# Side-chain changes in an antibody Fv against an anti-sigma factor antagonist

The target is an anti-sigma factor antagonist from Bacteroidota (residues written without a prefix): MDVEKENFSDVMVLTLVAKDANLSRSDIFKEYVFEEIESGESNIVISFENVEYLDSSFLGALVAILKKLTPIGGKLVLVELNNDIQNLFELTRLDKIFIIRNSVDSAYIEFKK

The starting Fv has a heavy chain (H:) and a light chain (L:), each numbered sequentially: VH: DVQLQESGPSLVKPSQTLSLTCSVTGDLSGLGIWSWIRKFPGNRLEYMGYVFLGEYPKYNPSLKSRISITRDTSKNQYYLDLNSVTTEDTATYYCANRRGKYWGQGTLVTVSA VL: DIVLTQSPATLSVTPGNSVSLSCRASQSVSSRLHWYQQKSHESPRLLIKFINMRVSGIPSRFSGSGSGTDFTLSINSVETEDFGMYFCQQRNQFPYTFGGGTKLEIK

Modelled complex:
Amino acid sequence: MDVEKENFSDVMVLTLVAKDANLSRSDIFKEYVFEEIESGESNIVISFENVEYLDSSFLGALVAILKKLTPIGGKLVLVELNNDIQNLFELTRLDKIFIIRNSVDSAYIEFKK
Amino acid sequence: DVQLQESGPSLVKPSQTLSLTCSVTGDLSGLGIWSWIRKFPGNRLEYMGYVFLGEYPKYNPSLKSRISITRDTSKNQYYLDLNSVTTEDTATYYCANRRGKYWGQGTLVTVSA
Amino acid sequence: DIVLTQSPATLSVTPGNSVSLSCRASQSVSSRLHWYQQKSHESPRLLIKFINMRVSGIPSRFSGSGSGTDFTLSINSVETEDFGMYFCQQRNQFPYTFGGGTKLEIK
Repeated sequence: MDVEKENFSDVMVLTLVAKDANLSRSDIFKEYVFEEIESGESNIVISFENVEYLDSSFLGALVAILKKLTPIGGKLVLVELNNDIQNLFELTRLDKIFIIRNSVDSAYIEFKK
Repeated sequence: DVQLQESGPSLVKPSQTLSLTCSVTGDLSGLGIWSWIRKFPGNRLEYMGYVFLGEYPKYNPSLKSRISITRDTSKNQYYLDLNSVTTEDTATYYCANRRGKYWGQGTLVTVSA
Repeated sequence: DIVLTQSPATLSVTPGNSVSLSCRASQSVSSRLHWYQQKSHESPRLLIKFINMRVSGIPSRFSGSGSGTDFTLSINSVETEDFGMYFCQQRNQFPYTFGGGTKLEIK
């Protein structure tokens, strides 16, 4: 999976360059993010602007990323989910586990708390 | 939905400062980074720079000593100031989001004695 | 700065025919290559992002391909509404840069 990386101050923004966030992409993406965390990144925004479909394997990758951040005091914010993906998070109650915001601006505010 | 509108003078004299305003209306969700692009006579496009949160600008090195991009979130506006203009700065100026999905109508600015 | 060279500068086509527009980068831009359309008296319109990802609402007759330094925008069965300027843009390295454009005109 190709990912557009951009840093704004101490926040790393990752934009997924794929329409489908699925099994074939989940492990590669997770390993990419793990390498960034191990190199010192702890404030991570993942943008779903391009993503139309997301499956359980990718949800598992997101959970694993969150679990890797928690011990180091890091934060993960998900942004720009379409309505179908937003509904999926609500139905599965994953909206109670993840911080979800509409934009990079509103995600950035989360890191200033 | 998001709409952008440029405003400012259409005629500026050499050596003066060109000042433009971009007014943003509609839903601002998912909009974090605002930019200025200009189109010269002859259809050449130049990416001038962007600003994140009004605090983290990035400017084209060709313009860095002359350009300032700022944002006023309370008025949903952001601004371009270009100092010490010459006739070579004659162009149509656009505001746009960094990813290029939303553009203003553009405003032609002529630099002439 | 990364230079994008578009060719041809002008492409004349009869509606119904297919065309391909070339964009070549002076160095690799990875997948960060985007295509815009600009008709007379209009703002640029994003058509294709990340080489081949069509933006919502863009007709399927538009497609993108390529990799590294060589990229192509294809228009299958050109329609009269397609005439205008086409620009490639790279966002791999700041400053972001545009190609010089290809003018698509009626033959």

Every structure and binding outcome here comes from computation, and none from measurement.

## H:L31E

The predicted effect of H:L31E, in CDR-H1, is positive relative to the starting design. The leucine only grazes S103 and D105 of the target, and the glutamate does the same, so the contacts do not explain the gain. A polar side chain may simply suit a position where leucine has little to pack against. This variant becomes the reference, the design on which the next change is made and against which it is judged.

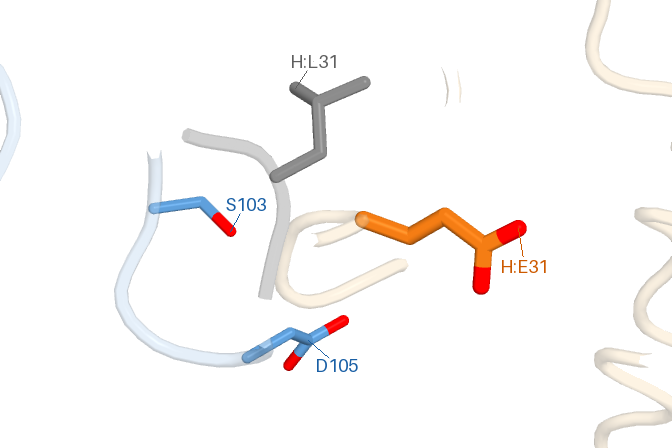
H:L31E near S103 and D105, with the old binder laid onto the new pose, the old side chain in gray, the new one in orange and target residues in blue. In every panel, a dashed line is a polar contact in that particular model; some don't hold up in repeat predictions, and the text doesn't count them.

## H:R98K

H:R98K, in CDR-H3, ranks about level with the reference. Lysine keeps the salt bridge that arginine makes to E6, on a target strand, which suggests that either positive group serves. Elsewhere, L:S30 gains a hydrogen bond to D2, while H:R71 loses its salt bridge to D105 and H:R99 its hydrogen bond to T15. The reference keeps arginine.

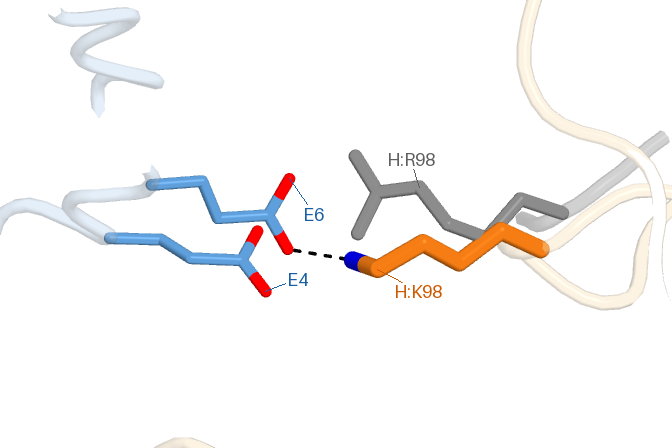
H:R98K with target residues E4 and E6.

## L:R32Y

L:R32Y, in CDR-L1, is predicted to weaken binding greatly. The arginine forms a salt bridge with D2 and a hydrogen bond to the backbone of V3. With tyrosine, the complex cannot be modelled reliably, so there are no new contacts to compare. A broad, rigid ring may fit poorly where a flexible chain could adjust, but this is conjecture. The change is dropped.

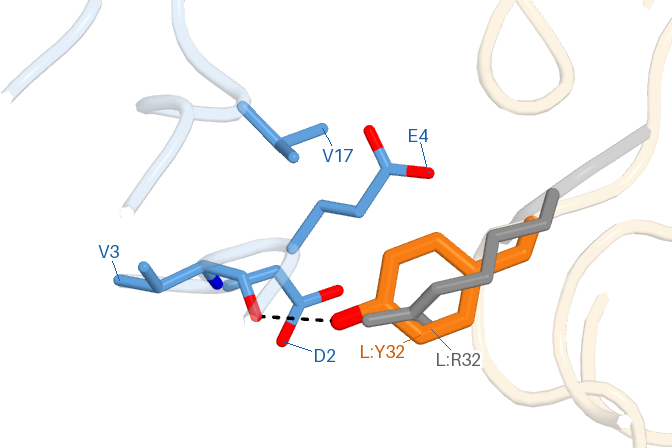
L:R32Y with target residues D2, V3, E4 and V17.

## H:I33L

H:I33L, in CDR-H1, is far inferior by the score. Isoleucine rests against F8, an aromatic residue on a target strand, whereas the leucine variant yields no trustworthy pose. The two side chains are equal in size and similarly hydrophobic, but isoleucine branches closer to the backbone. Shape may therefore matter at this position, and isoleucine stays.

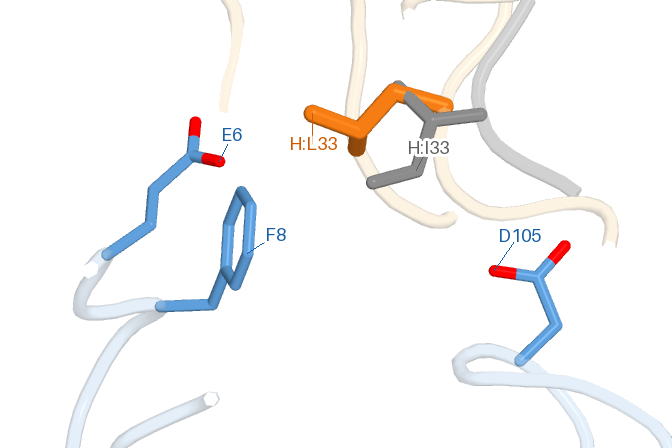
H:I33L with target residues E6, F8 and D105.

## L:R32L

L:R32L is predicted to boost binding substantially. The arginine's bonds to D2 and V3 give way to leucine packing against E4, whose side chain has a nonpolar stem beneath its charge. H:R99 gains salt bridges to E4 and E6, and L:S31 settles against D2. The hydrogen bond from H:Y50 to E6 and the salt bridge from H:R71 to D105 are lost.

A plausible reading is that a compact, neutral residue here lets H:R99 engage the acidic strand without another positive charge nearby. Since leucine also gives up the D2 salt bridge, that loss alone is unlikely to explain the tyrosine result. The variant, carrying H:L31E/L:R32L, becomes the reference.

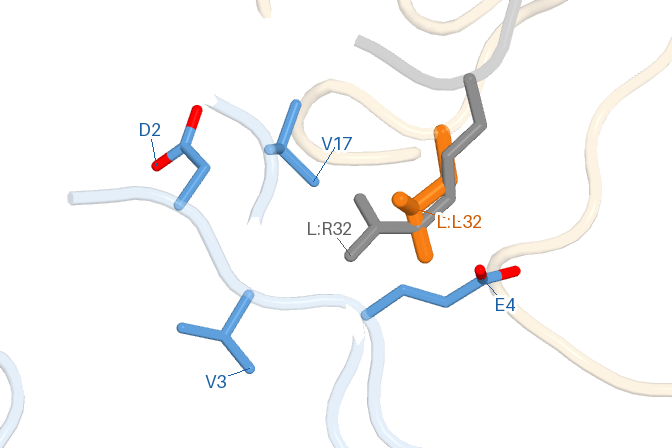
L:R32L with target residues D2, V3, E4 and V17.

## L:K49H

The predicted effect of L:K49H, in the framework beside CDR-L2, is strongly negative. Lysine donates a hydrogen bond to N50 in a target loop, while histidine only brushes E49 and N50. Being shorter and mostly neutral, it probably lacks both the reach and the charge that suit this loop.

The acidic strand also changes partners. H:R99 loses its salt bridges to E4 and E6, and L:R91 its bridge to E6. A new salt bridge from H:R98 to E4 and hydrogen bonds from H:Y50 and L:Y96 to E6 apparently do not compensate. Lysine is retained.

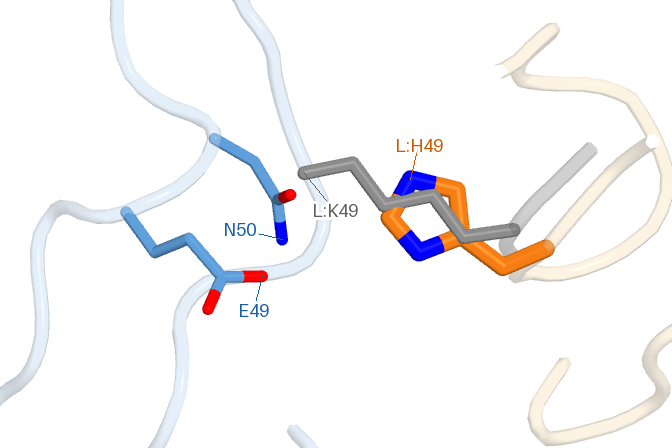
L:K49H with target residues E49 and N50.

## L:V55D

L:V55D, in CDR-L2, ranks lower than the reference. Neither residue makes a lasting contact with the target, so the contacts offer no explanation. Aspartate could disturb the antibody's own packing, or its charge could be unfavorable facing an acidic surface. The change is not carried forward.

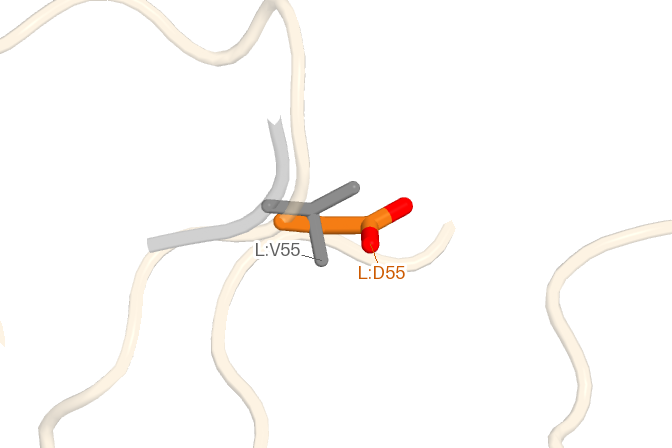
L:V55D, with no target residue close enough to be drawn.

## L:R91N

L:R91N, in CDR-L3, is predicted to diminish binding. Arginine forms salt bridges with E4 and E6, whereas asparagine offers only a hydrogen bond to E4. H:R99 also loses its bridge to E6, and L:S31 its packing against D2, although H:R98 now pairs with E4 and L:Y96 hydrogen-bonds to E6. A short, neutral amide seems a poor substitute for a long, charged side chain that spans both glutamates. Arginine remains.

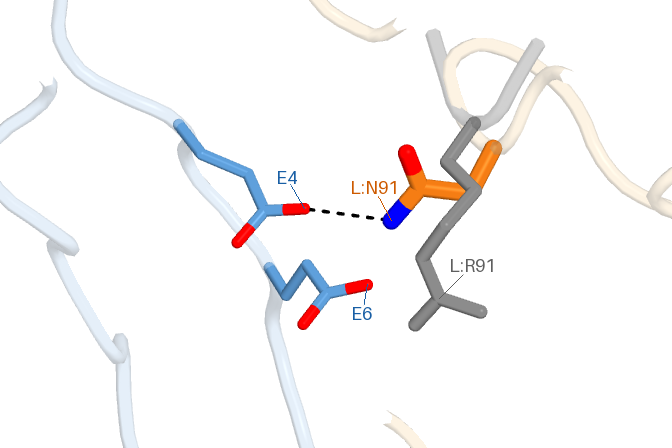
L:R91N with target residues E4 and E6.

## L:I51M

L:I51M, in CDR-L2, is superior by the score. Neither isoleucine nor methionine touches the target consistently. In neighboring CDR-L1, L:S30 gains a hydrogen bond to D2 and L:S31 stops packing against that residue. Methionine may let the loops settle differently, but these small shifts do not clearly account for the gain. The reference now carries H:L31E/L:R32L/L:I51M.

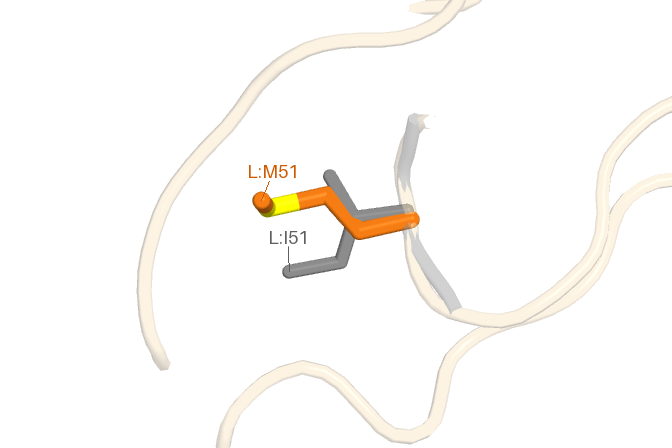
L:I51M, with no target residue near enough to appear.

## H:R99D

H:R99D, in CDR-H3, is predicted to weaken binding sharply. The arginine makes salt bridges to E4, E6 and E49 and a hydrogen bond to T15. Aspartate keeps none of these and puts a negative charge close to E49. L:K49 also loses a salt bridge to E49, and L:R91 its bridge to E6, while H:Y50 and L:Y96 gain hydrogen bonds to E6. Replacing attraction with repulsion amid these glutamates is the likely cause, and the variant is discarded.

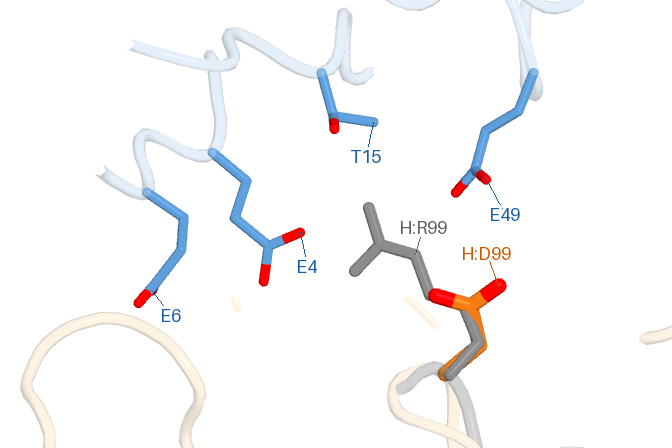
H:R99D with target residues E4, E6, T15 and E49.

## H:E31P

The predicted effect of H:E31P is essentially neutral. Proline, like glutamate, lies at the very edge of contact with D105. H:F52 loses its packing against V104 and H:R99 its salt bridge to E6, without evident cost. Because proline does as well, the earlier gain at this position probably owes more to removing leucine than to adding a charge. Glutamate stays in the reference.

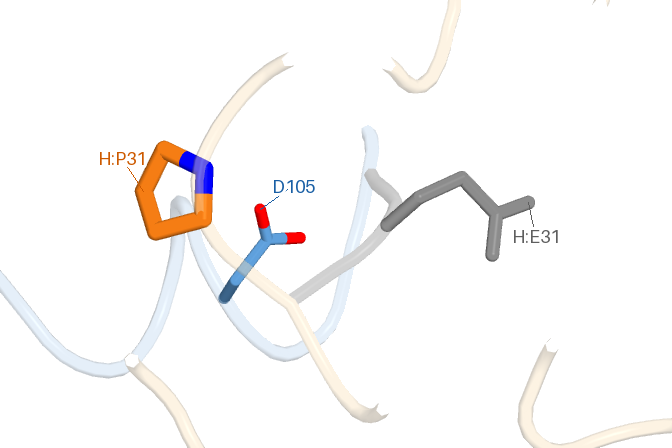
H:E31P near D105, with the old binder laid onto the new pose.

## H:Y56F

H:Y56F, in CDR-H2, leaves predicted binding about unchanged. Tyrosine packs against S9 and the helical residue Y108, and also hydrogen-bonds to Y108. Phenylalanine keeps the packing and loses the bond. The ring thus appears to matter more than the hydroxyl, perhaps because water can satisfy the same hydrogen-bonding groups. The reference keeps tyrosine.

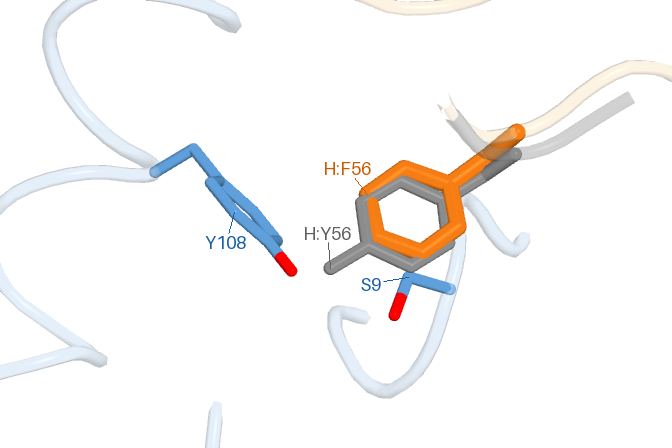
H:Y56F with target residues S9 and Y108.

## L:S31K

L:S31K, in CDR-L1, is on a par with the reference by the score. Serine hydrogen-bonds to D2, while lysine lies against D2 and forms a salt bridge with it. At the target's N-terminal end, the new ion pair may only repay the cost of immobilizing a long side chain and displacing water. Serine is kept.

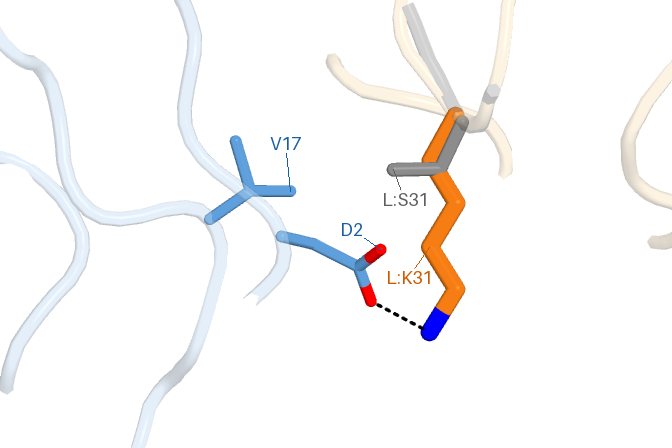
L:S31K with target residues D2 and V17.

## H:I33Y

H:I33Y ranks below the reference. Isoleucine by now packs against both F8 and the helical residue V104, whereas tyrosine keeps only F8. H:R99 loses its bonds to E4, E6 and T15. In their place, H:R98 pairs with E4, H:K58 pairs with E6, and H:Y50 hydrogen-bonds to E6.

The larger ring may shift the fit enough to disturb the charged contacts. Size cannot be the whole explanation at this position, since leucine fares even worse against its own reference. Both results point to isoleucine's particular shape, and it is retained.

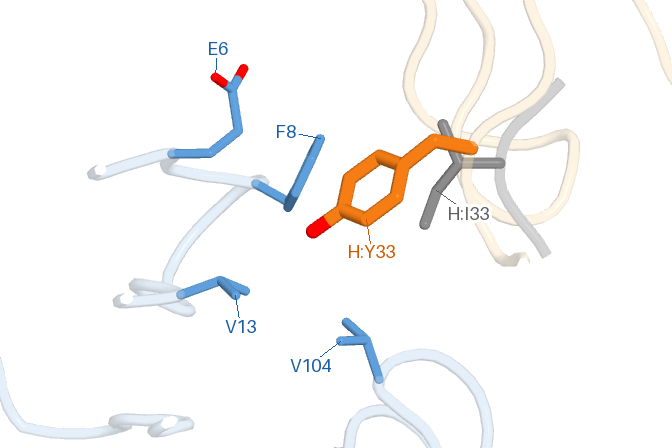
H:I33Y with target residues E6, F8, V13 and V104.

## H:R99H

The predicted effect of H:R99H is negative. Histidine hydrogen-bonds to E4 and E49, but loses the arginine's salt bridges and its bond to T15, while L:Y96 gains a hydrogen bond to E6. The order at this position is arginine, then histidine, then aspartate, as expected if the site prefers positive charge to neutral, and neutral to negative. The reference is unchanged.

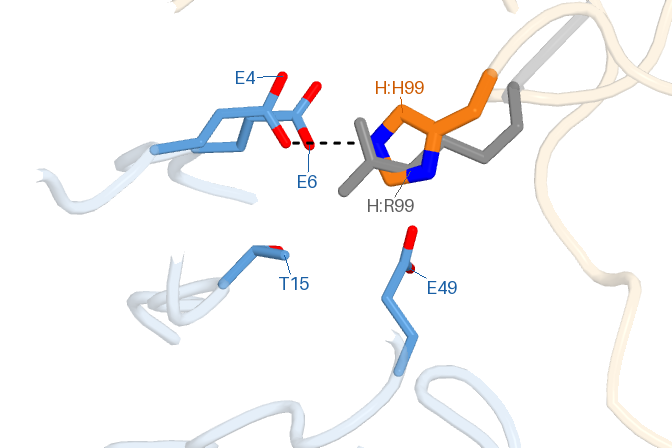
H:R99H with target residues E4, E6, T15 and E49.

## The final design: H:L31E/L:R32L/L:I51M

The best design overall ranks far higher than the starting Fv, and its interface is predicted with confidence. L:R32L brings the largest gain and is the only retained change that makes a firm contact with the target.

Its sequence is: VH: DVQLQESGPSLVKPSQTLSLTCSVTGDLSGEGIWSWIRKFPGNRLEYMGYVFLGEYPKYNPSLKSRISITRDTSKNQYYLDLNSVTTEDTATYYCANRRGKYWGQGTLVTVSA VL: DIVLTQSPATLSVTPGNSVSLSCRASQSVSSLLHWYQQKSHESPRLLIKFMNMRVSGIPSRFSGSGSGTDFTLSINSVETEDFGMYFCQQRNQFPYTFGGGTKLEIK

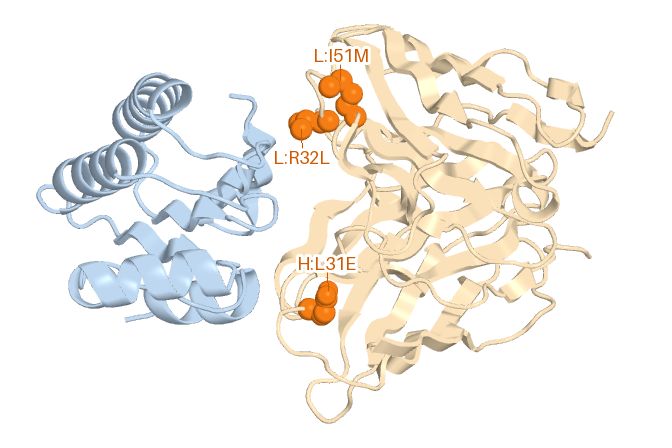
The whole final complex, with the target in pale blue, the binder in pale orange and the side chains that differ from the start as orange spheres.

## What the predictions favor

The predictions favor long, positive side chains facing the acidic patch of E4, E6 and E49. Arginine is preferred at H:99 and L:91, arginine or lysine serves at H:98, and lysine at L:49 reaches E49 and N50. Positive charge does not help everywhere, however. At L:32, leucine against E4 is much preferred to arginine, and at L:31 a serine does as well with D2 as a lysine.

The hydrophobic patch of F8, V104 and Y108 is best met by isoleucine at H:33, with an aromatic ring at H:56 whose hydroxyl is optional. H:Y50, H:F52 and H:L53 also pack on this side, and L:F50 and L:M53 cover V17 and N50, although none of these is varied. Outside the main contacts, the predictions favor glutamate or proline over leucine at H:31, and methionine over isoleucine at L:51.

They disfavor shorter, neutral replacements at H:99, L:91 and L:49, aspartate at H:99 or L:55, tyrosine at L:32, and either leucine or tyrosine at H:33. New hydrogen bonds to E6 are not in themselves a sign of improvement, as they repeatedly appear in lower-ranking variants that have lost salt bridges to the acidic patch.